The target is bacterial flagellin N-methylase.

Target sequence: MKTRISEKKLKSLYQLLSDPMIDFDCGELCAPGNGGIPVCCANEDVVPVLFNEEYKYHWKNGRFWKRMPPINKEIKKFIEEAEDYYVFAKCPGPAGCERSKRALNCRTFPLEPYLDKDGGIMGLAYSDTNGIDCPLIGKPMKIFNPVYVRNVIKFWEEMFEYYPEEKETYMEESRKRDRRIKRLKLRQKRLSILRKVK

Starting binder sequence: GETNLEKAFRFFDEVPQSVANDPAAVIQVLAGKIGAAGLSPRDKEEVVDAIVKNAPDYLDGVETEEAARQIRAILRQA

Here is the predicted structure of the unmutated complex.
Amino acid sequence: MKTRISEKKLKSLYQLLSDPMIDFDCGELCAPGNGGIPVCCANEDVVPVLFNEEYKYHWKNGRFWKRMPPINKEIKKFIEEAEDYYVFAKCPGPAGCERSKRALNCRTFPLEPYLDKDGGIMGLAYSDTNGIDCPLIGKPMKIFNPVYVRNVIKFWEEMFEYYPEEKETYMEESRKRDRRIKRLKLRQKRLSILRKVK
Amino acid sequence: GETNLEKAFRFFDEVPQSVANDPAAVIQVLAGKIGAAGLSPRDKEEVVDAIVKNAPDYLDGVETEEAARQIRAILRQA
Repeated sequence: MKTRISEKKLKSLYQLLSDPMIDFDCGELCAPGNGGIPVCCANEDVVPVLFNEEYKYHWKNGRFWKRMPPINKEIKKFIEEAEDYYVFAKCPGPAGCERSKRALNCRTFPLEPYLDKDGGIMGLAYSDTNGIDCPLIGKPMKIFNPVYVRNVIKFWEEMFEYYPEEKETYMEESRKRDRRIKRLKLRQKRLSILRKVK
Repeated sequence: GETNLEKAFRFFDEVPQSVANDPAAVIQVLAGKIGAAGLSPRDKEEVVDAIVKNAPDYLDGVETEEAARQIRAILRQA
């Protein structure tokens, strides 16, 4: 499989996402309630997704990231069904994690781009974290560092030029979000009507 | 036991850092590990296929099918 992003471009993307997400370590919010370990690092079922360029770079430079082995039927299915432009990696855990070596997707968690129907980025939204109980989820977006937010948006603008498959994925996720919001508003309206008839 | 896919990932991770930027040396190391593993001819082929299919572009300027051919050629010489 060929890489789409040069090593030089990859390093610039890592630098683009080097600013802190909030003014303090977000692990300080969740770690006390989780035995001193941030929730995004403590789940043995966390399977980070690396672009091929990231895995190759780290494989050549210290082997910080290793491939997730097919340890069970579910993981084997993930590996078999993965797109040809990314790999599933094994998280080294909080004791082994180095901030400067975090994957691009680890640097943006728990945020994802929210796209309009034409594929323009309207802003950031909380991703579906598959049961990871991050304390940032649901907080107002204004808590995030404005420089970081702009850099994440720029990061996705650049990535969509190399990976139109990712753009298609987030367009689909953005439409699912629109439908979910619509359903919640209709449910709230129905509940309000029922209380008035009482 | 370790499956052929698990062997492929382990052999790939065992390639020394000192040769990681040399595609020919990577191929030699991988062929050496496969040849030393005591595998049946069928298991050798499955490990080669797993390395080629699941390794990211570890060989700058070398196509995955060409890497497979070179590994197989070395294994036949051993």

All structures and binding effects here are computed, not measured.

## Mutant 1

The binder's loop residue Val15 rests against target Trp59, and its backbone hydrogen-bonds to target Arg63. What does changing valine 15 to proline do?

Result: Predicted affinity falls sharply, and no reliable binding pose emerges. Proline's ring may bend the loop away from both contacts. The starting design remains the current lead.

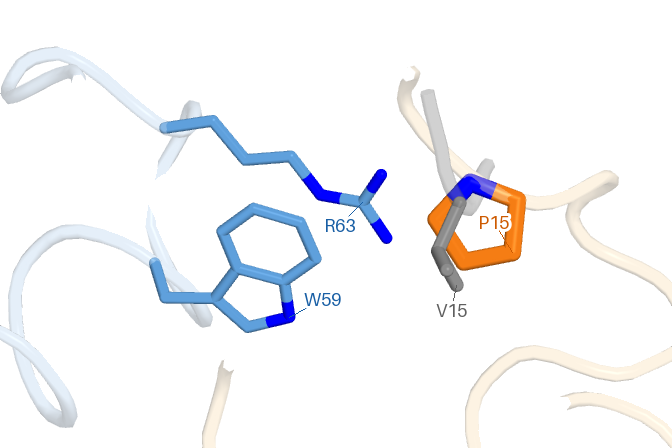
Valine 15 to proline, with the old side chain gray, the new one orange, and target Trp59 and Arg63 blue. Throughout, dashed lines are the polar contacts of just the one model drawn; the text counts only contacts that most of the models share.

## Mutant 2

Phe12, in the binder's first helix, touches target Tyr55 and Trp59 and makes a backbone hydrogen bond to the latter. Binder Val15 contacts target Trp59 and Arg63. What follows from combining phenylalanine 12 to isoleucine with valine 15 to aspartate?

Result: There is a large fall in predicted affinity, and the binder's placement becomes uncertain. Losing an aromatic ring or putting charge beside Trp59 could each be responsible.

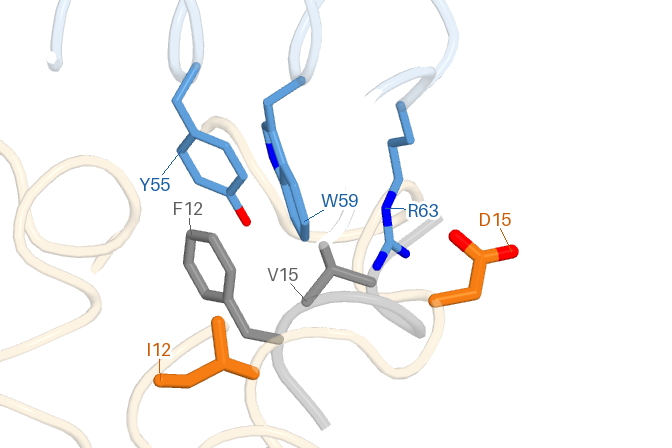
Phenylalanine 12 to isoleucine and valine 15 to aspartate, with target Tyr55, Trp59 and Arg63.

## Mutant 3

Ala20, in a binder loop, sits against target Trp59 and Lys60. How does alanine 20 to glutamate fare?

Result: Predicted affinity falls steeply, leaving no dependable pose. Although glutamate could in principle pair with the lysine, it is probably too large or too polar for this spot.

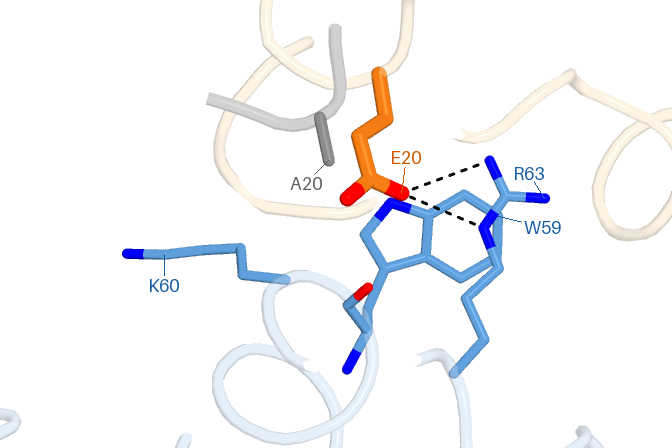
Alanine 20 to glutamate, with target Trp59, Lys60 and Arg63.

## Mutant 4

The binder's loop residue Pro16 only grazes target Arg63. What is the effect of proline 16 to asparagine?

Result: Predicted affinity falls a long way, and the complex is no longer modelled with confidence. Proline restricts backbone rotation, so it may hold the neighbouring loop residues in position for the target.

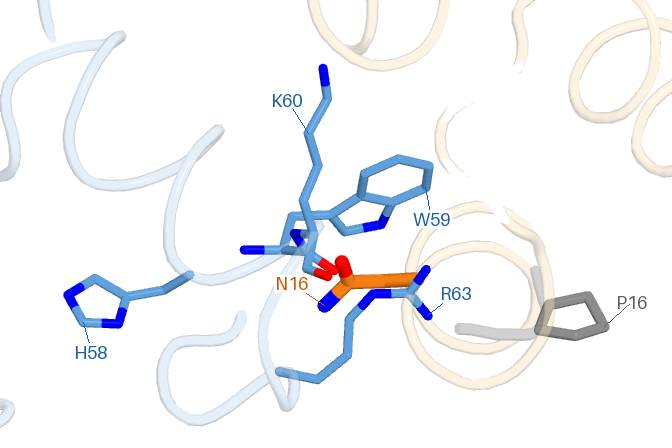
Proline 16 to asparagine, overlaid on the earlier pose, with target His58, Trp59, Lys60 and Arg63.

## Mutant 5

From the binder's second helix, Val26 touches target Trp59. What happens on changing valine 26 to leucine?

Result: Predicted affinity falls, with no clear binding arrangement. Leucine is also hydrophobic but reaches farther, so it may crowd the tryptophan.

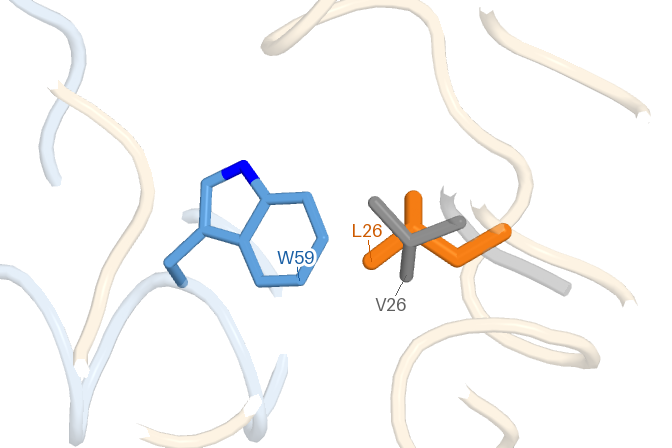
Valine 26 to leucine, with target Trp59.

## Mutant 6

Phe9, in the binder's first helix, lies against target Arg67, Pro70 and Ile79. How does phenylalanine 9 to isoleucine compare with the current lead?

Result: The mutant's predicted affinity falls, and its pose is uncertain. A shorter, branched side chain probably cannot cover this patch as a flat ring does.

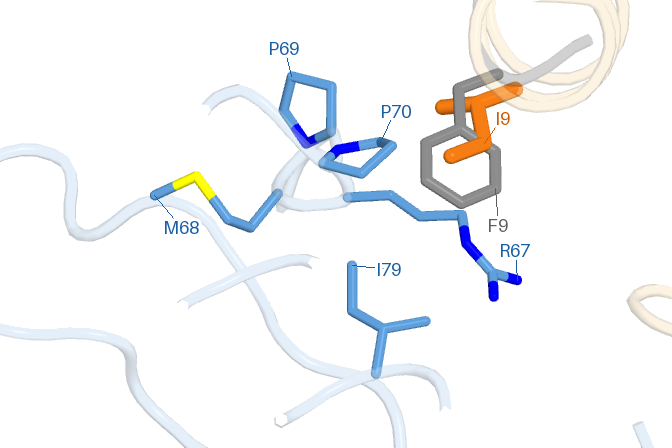
Phenylalanine 9 to isoleucine, with target Arg67, Met68, Pro69, Pro70 and Ile79.

## Mutant 7

Gly1, at the binder's amino terminus, has no consistent contact with the target. What does glycine 1 to serine do?

Result: Predicted affinity rises, and this mutant becomes the current lead. Ser1 makes no steady contact either. Elsewhere, binder Gln17 trades its packing against target Arg63 for contact with Asn61 and a hydrogen bond to the Lys60 backbone. These distant shifts do not readily explain the gain.

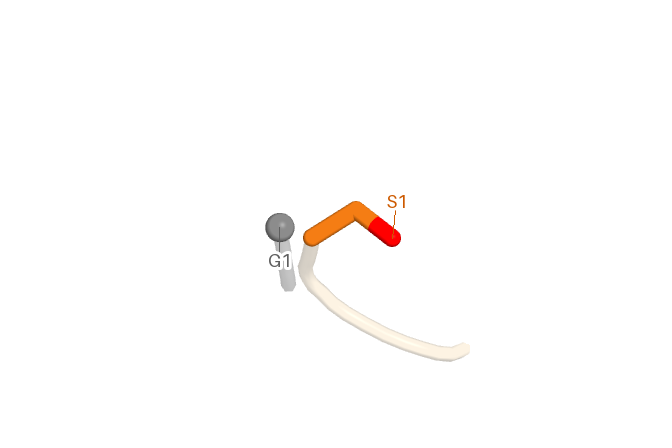
Glycine 1 to serine, with no target residue near enough to draw.

## Mutant 8

Binder Phe9 now touches target Arg67, Pro69 and Pro70, while the binder's loop residue Leu59 has no lasting target contact. What comes of pairing phenylalanine 9 to glutamine with leucine 59 to aspartate?

Result: Predicted affinity falls heavily, and no trustworthy pose remains. Losing the ring may cost packing, and aspartate may disturb the binder's fold, but the two effects cannot be separated.

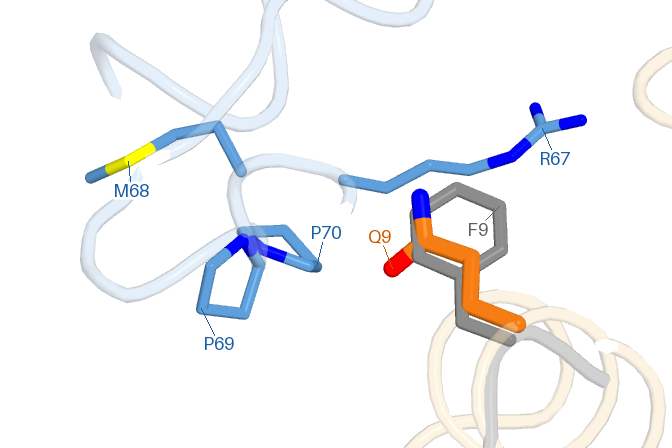
Phenylalanine 9 to glutamine, with target Arg67, Met68, Pro69 and Pro70.

## Mutant 9

In the binder's first helix, Ala8 makes no regular target contact, and Phe9 meets target Arg67, Pro69 and Pro70. What comes of pairing alanine 8 to serine with phenylalanine 9 to tyrosine?

Result: Predicted affinity rises, so both mutations join Ser1 in the current lead. Tyr9 keeps the contacts with Arg67 and Pro69 but not Pro70. Binder Gln17 leaves target Lys60 and Asn61, returning to Arg63 and the Trp59 backbone. The outcome fits a preference for an aromatic ring at position 9, though neither mutation can be credited alone.

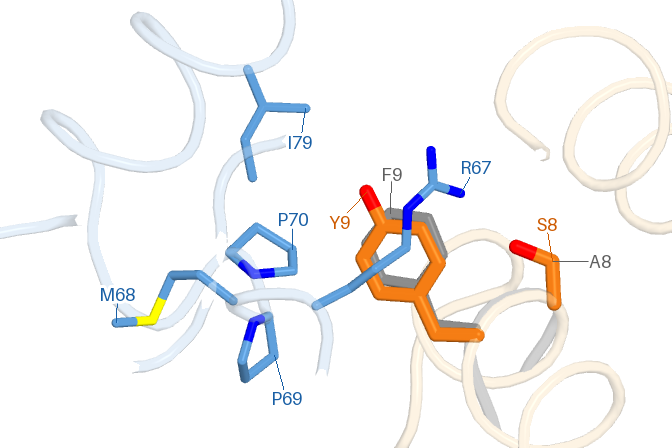
Alanine 8 to serine and phenylalanine 9 to tyrosine, with target Arg67, Met68, Pro69, Pro70 and Ile79.

## Mutant 10

Binder Ala20 contacts target Trp59 and Lys60 from its loop. What is the effect of alanine 20 to tryptophan?

Result: A steep fall in predicted affinity follows, without a settled pose. Since both glutamate and tryptophan do poorly here, limited space is the likeliest explanation.

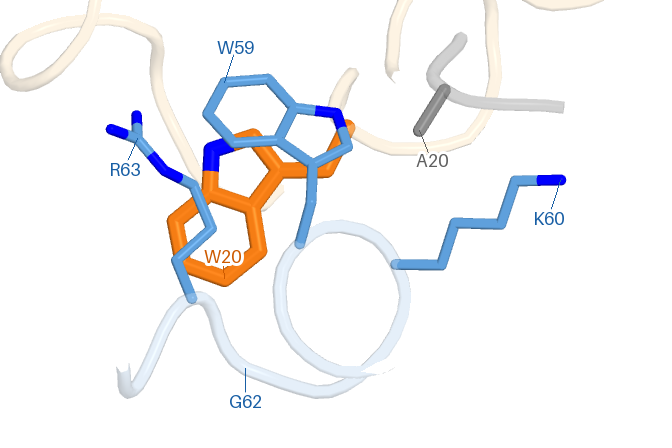
Alanine 20 to tryptophan, with target Trp59, Lys60, Gly62 and Arg63.

## Mutant 11

Pro16, in the same binder loop, lightly brushes target Arg63. How does proline 16 to tryptophan fare?

Result: Predicted affinity falls sharply, and the binder cannot be placed reliably. A bulky aromatic does as poorly as polar asparagine, suggesting that proline matters for the shape it gives the loop.

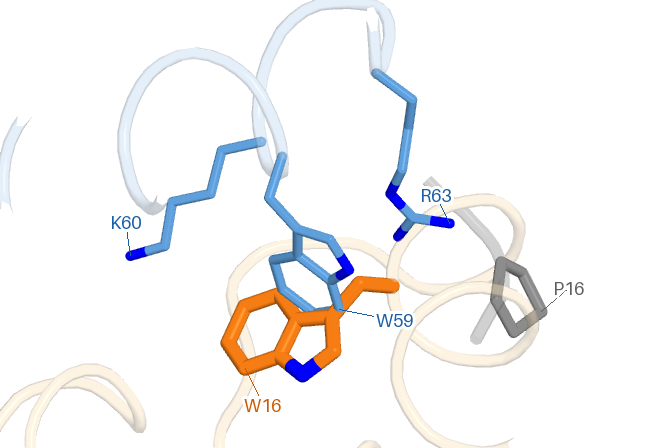
Proline 16 to tryptophan, overlaid on the earlier pose, with target Trp59, Lys60 and Arg63.

## Mutant 12

Binder Phe12 rests against target Tyr55 and Trp59, with a backbone hydrogen bond to Trp59. What happens on changing phenylalanine 12 to tryptophan?

Result: Predicted affinity rises greatly, making this mutant the current lead. Trp12 keeps both interactions with Trp59 but no longer packs against Tyr55. Binder Glu6 and Asn54 gain packing against target Pro69 and Arg67, respectively. The backbone hydrogen bond to target Lys56 passes from binder Asp57 to Pro56, and binder Asp13 loses its bond to Tyr55. The broader ring may fit Trp59 better and adjust how the whole binder sits.

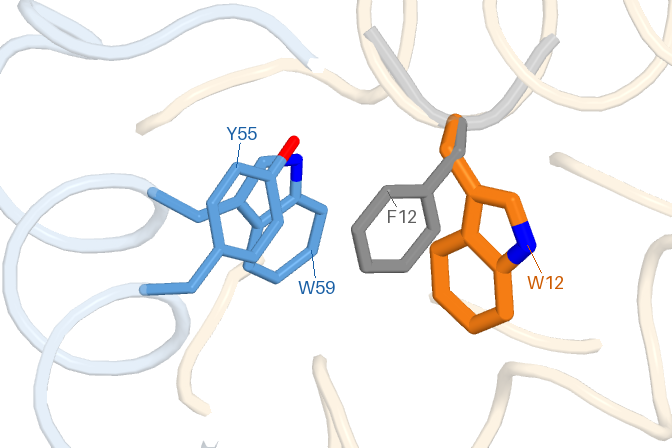
Phenylalanine 12 to tryptophan, with target Tyr55 and Trp59.

## Mutant 13

The binder's loop residue Asp60 forms salt bridges with target Lys56 and Lys60. What does aspartate 60 to arginine do?

Result: Predicted affinity falls by a wide margin. Both salt bridges disappear, and Arg60 instead touches target Lys2 and hydrogen-bonds to the Thr3 backbone. Contacts along the binder's third helix rearrange, and binder Val26 loses target Trp59. The two lysines probably repel the new positive charge.

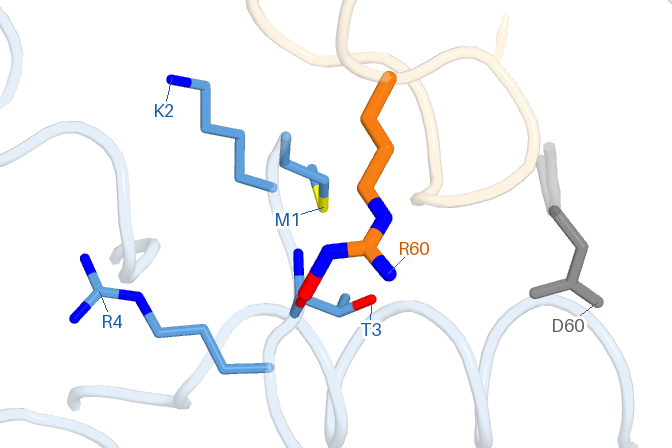
Aspartate 60 to arginine, with the old binder overlaid on the new pose beside target Met1, Lys2, Thr3 and Arg4.

## Mutant 14

Glu63 lies in a binder loop and has no persistent target contact. What follows from glutamate 63 to methionine?

Result: Predicted affinity falls greatly. Met63 also lacks a steady contact, while binder Glu6 loses target Pro69 and binder Pro56 loses its bond to target Lys56. Removing negative charge near a lysine-rich surface might matter, but the contacts leave the cause unclear.

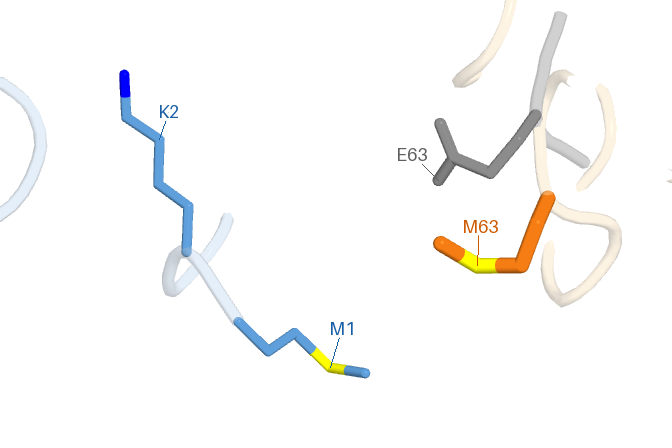
Glutamate 63 to methionine, with target Met1 and Lys2.

## Mutant 15

Pro56, in the binder's third helix, touches target Met1, and its backbone hydrogen-bonds to target Asn52 and Lys56. How does proline 56 to alanine compare?

Result: Predicted affinity falls, so the current lead stands. Ala56 retains the Met1 and Lys56 contacts but loses the bond to Asn52. Proline's rigidity may help align the backbone for that bond.

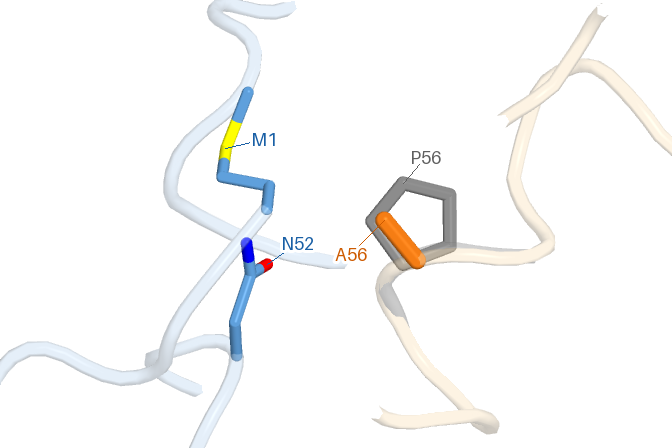
Proline 56 to alanine, with target Met1 and Asn52.

## What the predictions favor

The best design overall is mutant 12, carrying glycine 1 to serine, alanine 8 to serine, phenylalanine 9 to tyrosine and phenylalanine 12 to tryptophan. Its interface is modelled confidently, and its predicted affinity is far above the starting design's.

Final binder sequence: SETNLEKSYRFWDEVPQSVANDPAAVIQVLAGKIGAAGLSPRDKEEVVDAIVKNAPDYLDGVETEEAARQIRAILRQA

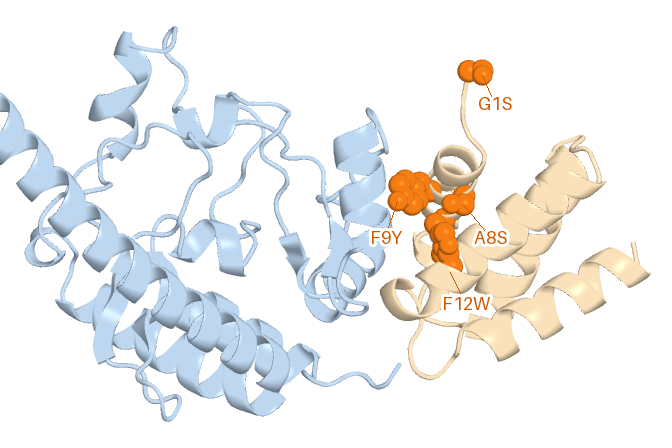
The final complex, with the target pale blue, the binder pale orange and the mutated side chains as orange spheres.

The predictions favor a binder that surrounds target Trp59, here using Trp12, Val15, Ala20, Val26 and Tyr58, with Gln17 bonding to the target's backbone. They prefer a large aromatic at position 12, a small side chain at 20 and compact hydrophobic valines at 15 and 26. An aromatic at binder position 9 appears to suit target Arg67 and Pro69, and an acidic residue at 60 complements target Lys56 and Lys60.

They disfavor extra bulk at binder positions 20 and 26, loss of the ring at 9, and positive charge at 60. They also favor keeping binder Pro56, along with Pro16 and Glu63, even though those two have little direct contact with the target.